Researcher: The target is a response regulator from Panacibacter, possibly a single domain of it: MSTNSRQVRSCLIDDDFIHQFGMKRMIQRYQPSEGVIEFSNGLDAINFFKTPHSDSEIPELIFLDINMPVMNGWEFMDEFVKIRSTIQKKIDIYILSSSTDSQDIQKAKSNPEITDYIVKPLTPDLLKNIFLSEKEKEQIH

The starting minibinder is: PEISEEFLDFILDASPTERRLLVAYYLKTAAARGLVSRETYDRLRGADPAGLKRILREMRREVRRAR

Computed backbone of the complex, before any changes:
């Protein structure tokens, strides 16, 4: 019996309107029936994850920008790690950043809750591969 | 190529209003990494809607010819 492929729900955490717009349109191209959860800073995002939600309300993918006001992406990760054990769902977190600084990349690689560090731009090609990988992983075995 | 064929298709499939925002997204992110020549940046940023579409179509033809 094959497992049903399921839509992959995404969350965007980025304060930049142009980045939010471009990302949302690309995600909607590959996940048209799933809503995209959007936050303009880490504080609003972490408060969402601290509130009880049904499994279907929790996103499977987070695209997290680093440079944001109020609570930046690293501060969000620090808080997320503290509450991660209360969330019973696998969540892949992708850092999106303009930085190629080896310290930023190393910092992301040292955190087991971070799936990958992506230097902007995130392109339709790369996003397509991310969604294909998630769907294939769920269907294999 | 400076912009992949799939990304060019994505931008060209958009409405004229959304196309300009998608180009802005690309230029903002790619220019920070030096992936776009100054000439390409200036052409895309300075074009009116009809000119933008023409430039993007030419870029797509060039990418297709290089394959």
């Amino acid at each position: 019996m094959s497992t049903n492929s399921r839509q992959v729900r995404s969350c965007l955490i980025d304060d930049d309107f142009i980045h939010q717009f471009g990302m949302k349109r690309m995600i909607q191209r590959y996940q048209p029936s799933e809503g995209v959860i959007e936050f303009s800073n880490g504080l609003d995002a972490i408060n969402f994850f601290k509130t009880p939600h049904s499994d279907s309300e929790i996103p499977e993918l987070i695209f997290l920008d680093i440079n944001m006001p109020v609570m930046n992406g690293w501060e969000f990760m620090d808080e997320f790690v503290k509450i991660r054990s209360t969330i019973q769902k696998k969540i892949d977190i992708y850092i999106l950043s303009s930085s190629t600084d080896s310290q930023d990349i190393q910092k992301a690689k040292s955190n087991p809750e971070i799936t990958d560090y992506i230097v902007k731009p995130l392109t339709p090609d790369l996003l397509k591969n991310i969604f294909l990988s998630e769907k294939e992983k769920e269907q294999i075995h | 190529p400076e912009i992949s064929e799939e990304f060019l298709d994505f931008i060209l499939d958009a409405s004229p209003t959304e196309r300009r925002l998608l180009v802005a997204y690309y230029l903002k992110t790619a220019a920070a990494r030096g992936l776009v020549s100054r000439e390409t940046y200036d052409r895309l940023r300075g074009a009116d809607p009809a000119g933008l579409k023409r430039i993007l179509r030419e870029m797509r033809r060039e990418v297709r010819r290089a394959r």

Modeller: Every structure and outcome here is a model's prediction rather than an experimental result.

Researcher: The first step gives the binder serine in place of Glu18, glutamine in place of Ala24, aspartate in place of Ala32 and lysine in place of Arg33.

Modeller: Glu18 lies against the target's Phe21 and forms a salt bridge with its Arg25. Ala24 touches Ile18, Arg33 touches Val119, and Ala32 has no regular partner. The variant ranks far worse than its parent, the starting design. No reliable pose emerges, though serine could not keep that salt bridge.

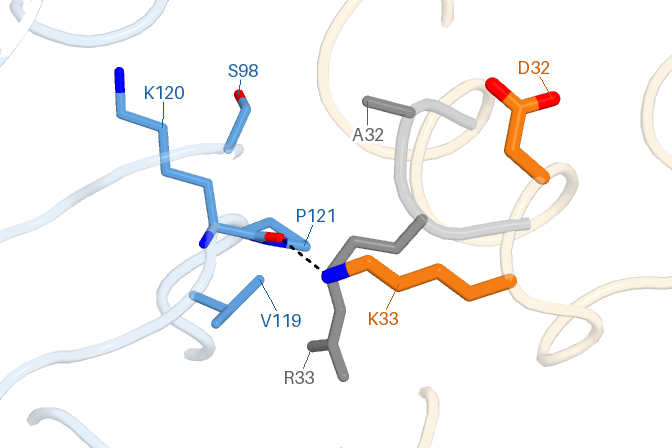
Lysine in place of Arg33 and aspartate in place of Ala32 near the target's Val119 and Ser98, with old side chains gray, new ones orange and target residues blue. Each close-up shows one of several predicted models, with close polar atoms joined by dashes; the text follows the consensus of the predictions, so the two can differ.

Researcher: What about phenylalanine in place of Glu18, alone?

Modeller: This changes the partner of the target's Phe21 and Arg25. Computed binding falls sharply, and the binder's placement becomes uncertain. Losing the charge pair, adding bulk or both may be responsible.

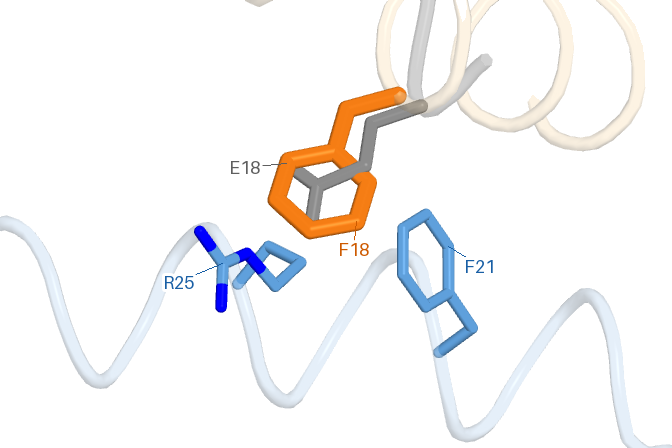
Phenylalanine in place of Glu18, by the target's Phe21 and Arg25.

Researcher: Take aspartate in place of Glu6, valine in place of both Thr29 and Ala30, and glutamate in place of Ala32.

Modeller: Glu6 hydrogen-bonds to the target's Tyr30 and touches Pro124 and the like-charged Asp125. Thr29 rests on Lys120 and Pro121, Ala30 grazes Pro121, and Ala32 is free. The predicted effect is negative. Asp6 trades Tyr30 for the backbone of Asp125, Val29 keeps its partners, Val30 has none, and Glu32 hydrogen-bonds to Ser98. The binder's Phe7 loses Thr123, but no single cause stands out.

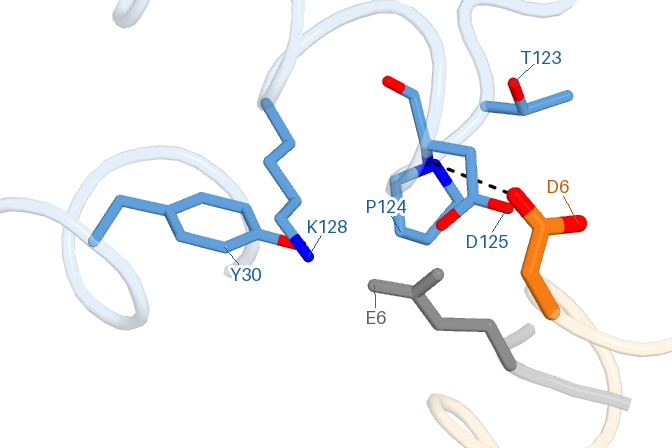
Aspartate in place of Glu6, near the target's Tyr30, Pro124 and Asp125.

Researcher: And methionine in place of Phe7?

Modeller: Phe7, in the binder's first helix, covers the target's Thr123 and Pro124. The variant ranks better and becomes the parent. Met7 keeps both contacts, and the binder's Tyr26 now reaches Pro121, although Glu6 lets go of Tyr30. A flexible chain may fit this loop more closely than a rigid ring.

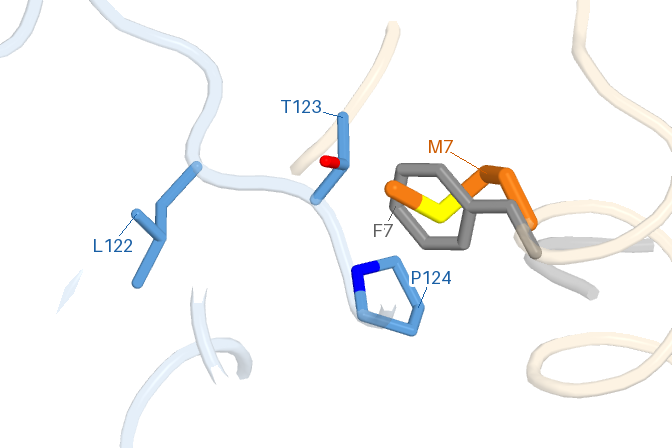
Methionine in place of Phe7, beside the target's Thr123 and Pro124.

Researcher: How about glutamate in place of Asp13, glycine in place of Ala24 and phenylalanine in place of Leu35?

Modeller: Asp13 pairs with the target's Arg29, Ala24 meets Ile18, and Leu35 brushes Pro121. Together the swaps are predicted to be strongly deleterious. Glu13 keeps the salt bridge, but neither Gly24 nor Phe35 holds a contact. Glycine may also loosen the binder's second helix.

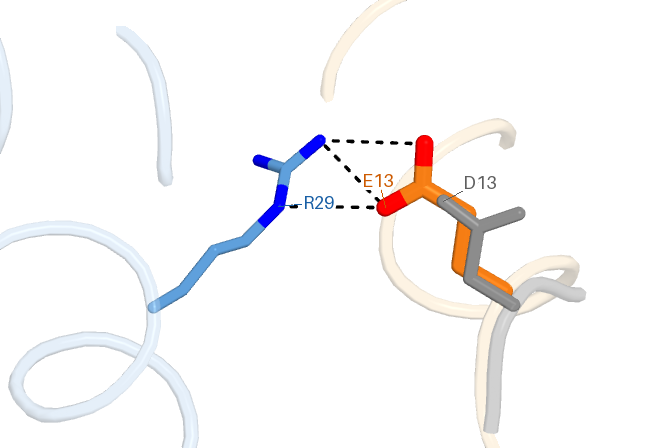
Glutamate in place of Asp13, with the target's Arg29.

Researcher: What does glutamate in place of Tyr25 do?

Modeller: Tyr25 nestles among the target's Ile18, His19, Gly22 and Met26 and hydrogen-bonds to the backbone of Leu122. Computed binding goes down. Glu25 retains only His19 and sits near the target's negative Asp16, while the binder's Lys28 and Arg33 each lose a contact. This largely nonpolar pocket probably suits a ring better than a charge.

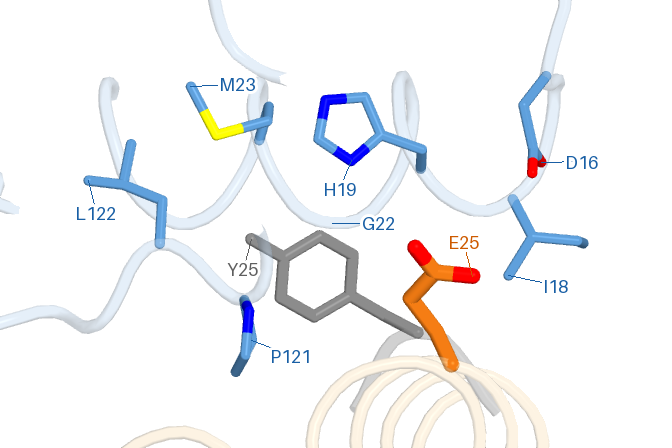
Glutamate in place of Tyr25, among the target's Asp16, Ile18, His19 and Leu122.

Researcher: Consider aspartate in place of Glu18, isoleucine in place of Leu21 and methionine in place of Leu22.

Modeller: All three original residues touch the target's Phe21, and Glu18 also pairs with Arg25. This ranks worse. The salt bridge survives and Ile21 stays on Phe21, but Asp18 leaves that ring and Met22 shifts to Gly22 and Met26. Thinner cover of Phe21 may be the cost.

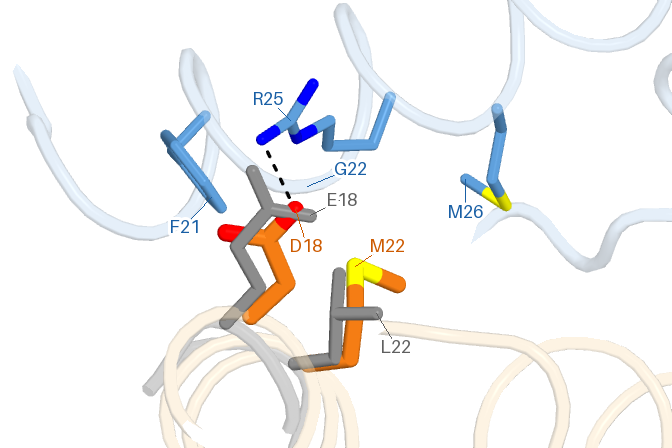
Methionine in place of Leu22 and aspartate in place of Glu18, around the target's Phe21, Arg25 and Met26.

Researcher: Suppose we have glycine in place of Ala24, arginine in place of Tyr25 and phenylalanine in place of Tyr26.

Modeller: Ala24 touches the target's Ile18, Tyr25 fills the pocket beside it, and Tyr26 rests on Pro121. The predicted effect is strongly negative, with no dependable pose. Another charge at position 25 is suspect, though not isolated here.

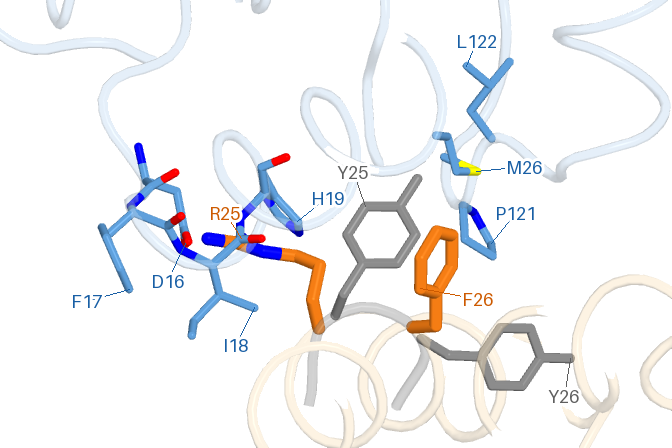
Arginine in place of Tyr25 and phenylalanine in place of Tyr26, overlaid on the parent's pose near the target's Ile18, Pro121 and Leu122.

Researcher: And histidine in place of Leu22?

Modeller: Leu22 leans on the target's Phe21. The swap is predicted to be deleterious. His22 touches Phe21 and Arg25, and the binder's Tyr25 gains Pro121, but Phe10, Tyr25 and Lys28 lose packing against the target's Arg29, Gly22 and Asp16, respectively. The ring seems to shift how the binder sits.

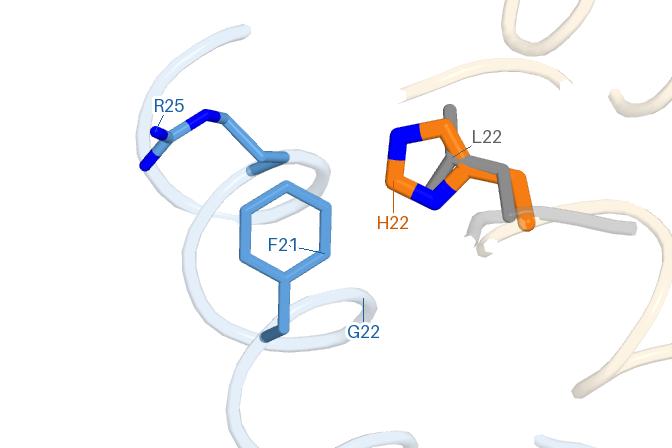
Histidine in place of Leu22, by the target's Phe21 and Arg25.

Researcher: What about lysine in place of Arg33 by itself?

Modeller: Arg33 lies along the target's Val119 and hydrogen-bonds to the backbone of Lys120. The variant ranks worse. Lys33 turns to Ser98, and the binder's Tyr26 comes off Pro121. Since the charge is unchanged, arginine's reach and flat hydrogen-bonding tip probably matter.

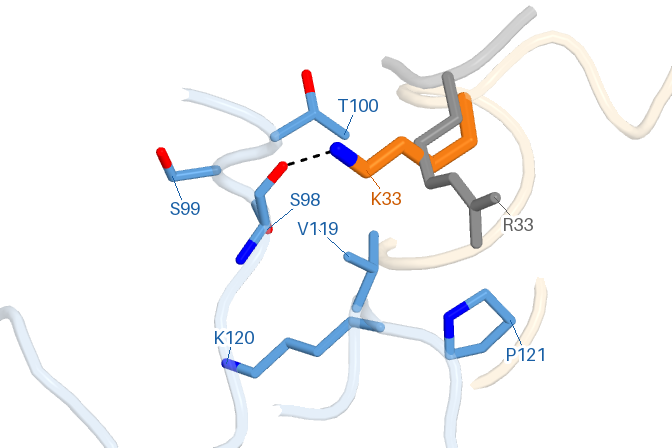
Lysine in place of Arg33, near the target's Ser98, Val119 and Lys120.

Researcher: Now take tyrosine in place of Met7, methionine in place of Asp13, glutamine in place of Leu22 and valine in place of Ala24.

Modeller: On the target, Met7 touches Thr123 and Pro124, Asp13 pairs with Arg29, Leu22 meets Phe21, and Ala24 meets Ile18. Computed binding drops steeply. Tyr7 and Val24 keep those partners, but Met13 has none and Gln22 only skims the surface. The binder's Tyr25, Lys28 and Arg33 also lose contacts, suggesting a looser fit along the second helix.

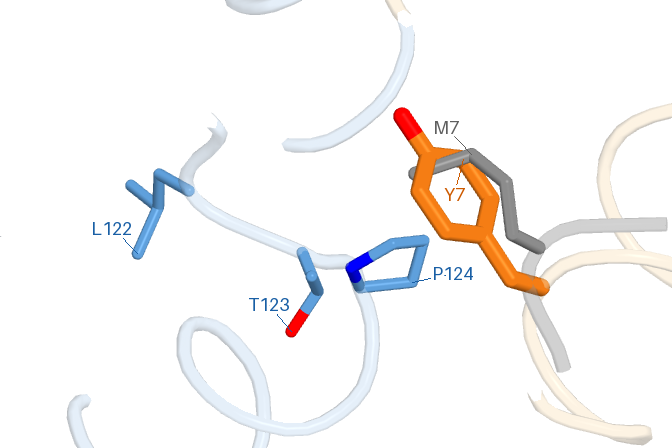
Tyrosine in place of Met7, beside the target's Thr123 and Pro124.

Researcher: How about aspartate in place of both Glu6 and Glu18, with arginine in place of Glu39?

Modeller: Glu6 now touches only the target's Asp125, Glu18 holds Phe21 and Arg25, and Glu39 has no steady contact. The predicted effect is positive, so this is the new parent. Asp6 adds Pro124 and a hydrogen bond to the backbone of Asp125, Asp18 keeps both partners, and Arg39 stays off the interface. The shorter acid at position 6 may help, but both aspartates have appeared in lower-ranked combinations, and none of these swaps is isolated.

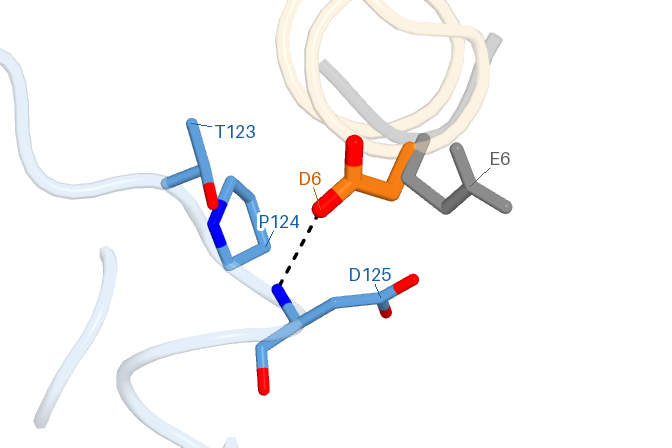
Aspartate in place of Glu6, by the target's Pro124 and Asp125.

Researcher: And tyrosine in place of Leu22?

Modeller: In this parent, Leu22 touches the target's Phe21 and Arg25. The variant ranks much worse. Tyr22 keeps both and adds Gly22, while the binder's Asp6 slips off Pro124. The contacts hardly explain so large a loss; perhaps rings are too bulky here.

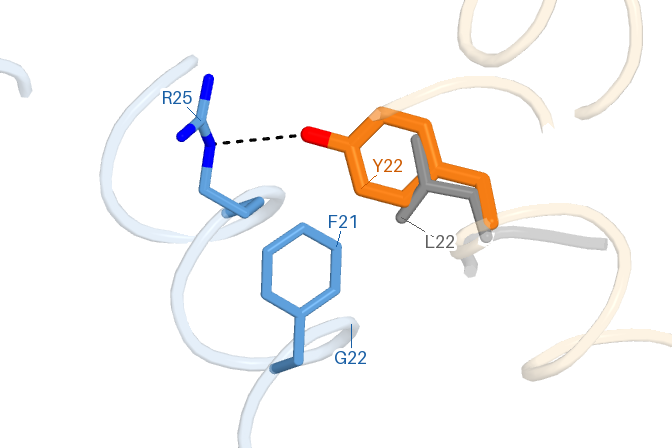
Tyrosine in place of Leu22, near the target's Phe21, Gly22 and Arg25.

Researcher: Consider lysine in place of Asp6, isoleucine in place of Leu22, phenylalanine in place of Tyr25 and valine in place of Arg33.

Modeller: Asp6, Tyr25 and Arg33 hydrogen-bond to the target's backbone at Asp125, Leu122 and Lys120, and Leu22 rests on Phe21 and Arg25. The set is predicted to be highly deleterious, and the complex has no trustworthy arrangement. The new side chains are poorly suited to those hydrogen bonds, which may explain it.

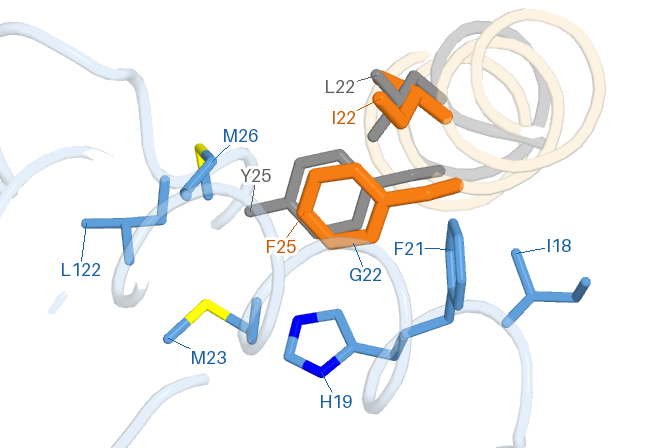
Phenylalanine in place of Tyr25 and isoleucine in place of Leu22, with the target's Phe21, Met26 and Leu122.

Researcher: What of methionine in place of both Asp6 and Asp18, aspartate in place of Phe10 and glutamate in place of Thr29?

Modeller: Phe10 spans the target's Arg25, Met26, Arg29 and Pro124. Asp6 bonds to Asp125, Asp18 pairs with Arg25, and Thr29 touches Lys120 and Pro121. Computed binding goes far down. Asp10 pairs with both arginines and Glu29 bonds to Ser98, but the methionines make only nonpolar contacts, and the binder's Lys28 loses its salt bridge to Asp16. The new charge pairs apparently cannot offset these losses and the missing ring.

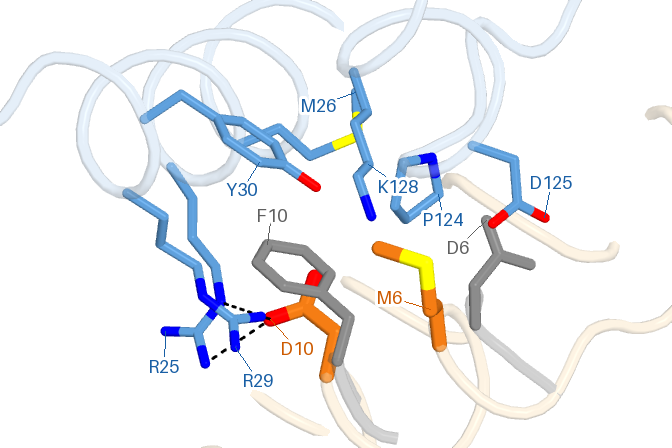
Aspartate in place of Phe10 and methionine in place of Asp6, near the target's Arg25, Arg29, Pro124 and Asp125.

Researcher: Take glutamate in place of Asp6, serine in place of Ala24 and phenylalanine in place of Tyr26.

Modeller: Asp6 holds the target's Pro124 and Asp125, Ala24 touches Ile18, and Tyr26 touches Pro121. This ranks worse. Ser24 stays on Ile18, but Glu6 gives up Pro124 and the backbone bond, and Phe26 leaves Pro121. Either loss could contribute.

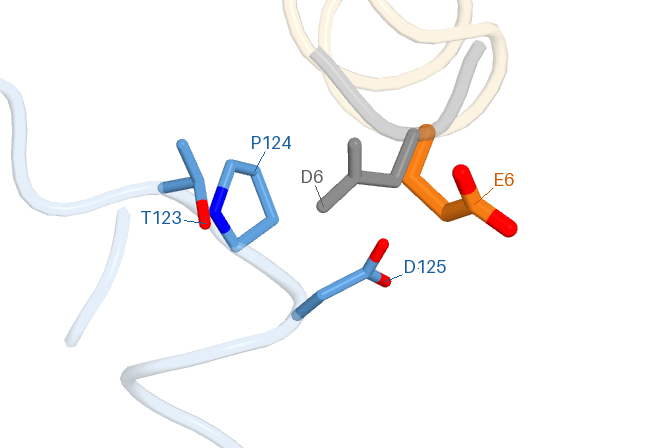
Glutamate in place of Asp6, beside the target's Pro124 and Asp125.

Researcher: How about proline in place of Ser15, glycine in place of Thr17, and glutamate in place of both Ala32 and Lys53?

Modeller: None of these residues touches the target consistently. The combination is predicted to be beneficial and becomes the parent. Glu32 just grazes the target's Ser98, the others stay clear, and the binder's Asp13 loses its salt bridge to Arg29. The contacts do not explain the gain, though proline might stiffen the loop before the second helix.

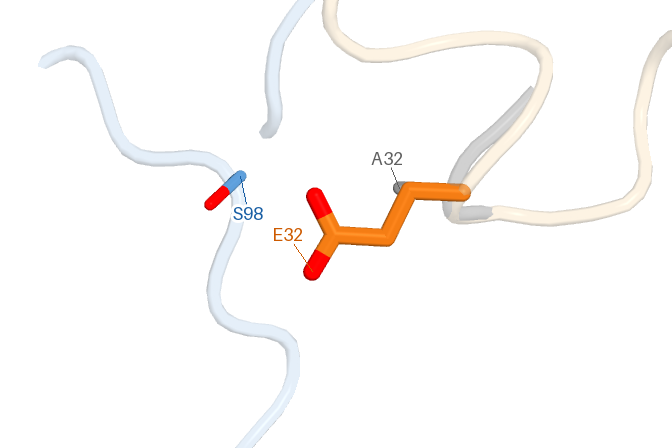
Glutamate in place of Ala32, near the target's Ser98.

Researcher: And arginine in place of Lys28?

Modeller: Lys28 forms a salt bridge with the target's Asp16. The swap is predicted to be neutral, so the parent stays. Arg28 keeps the bridge and also touches Ile18, suggesting that either positive side chain serves.

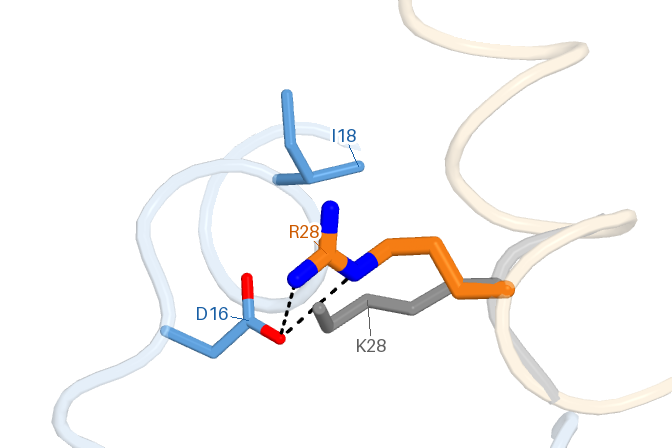
Arginine in place of Lys28, with the target's Asp16 and Ile18.

Researcher: Which design comes out best overall?

Modeller: The one carrying Asp6, Met7, Pro15, Gly17, Asp18, Glu32, Arg39 and Glu53. It ranks far better than the start, with a confidently predicted interface: PEISEDMLDFILDAPPGDRRLLVAYYLKTAAERGLVSRRTYDRLRGADPAGLERILREMRREVRRAR

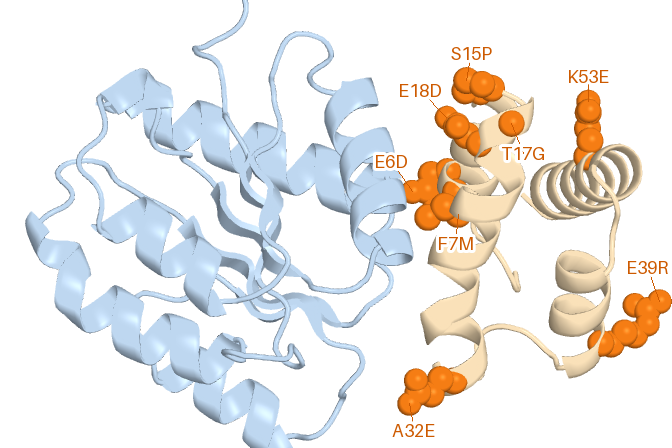
The whole final complex, target pale blue and binder pale orange, with side chains that differ from the start as orange spheres.

Researcher: What does this target want from a binder?

Modeller: The predictions favor Tyr25 in the target's pocket of Ile18, His19, Gly22, Met23 and Met26, bonded to the backbone of Leu122. Around the target's Phe21 they favor Leu21, Leu22 and an acid at position 18 that pairs with Arg25. On the neighboring strand and loop, Arg33 suits Val119 and Lys120, Met7 suits Thr123 and Pro124, and position 28 takes lysine or arginine opposite Asp16.

The best design also keeps the binder's Asp6, Phe10, Ala24, Tyr26 and Thr29 in contact, though the evidence for these comes only from combined swaps. The predictions argue against rings at positions 18 and 22, glutamate at 25 and lysine at 33.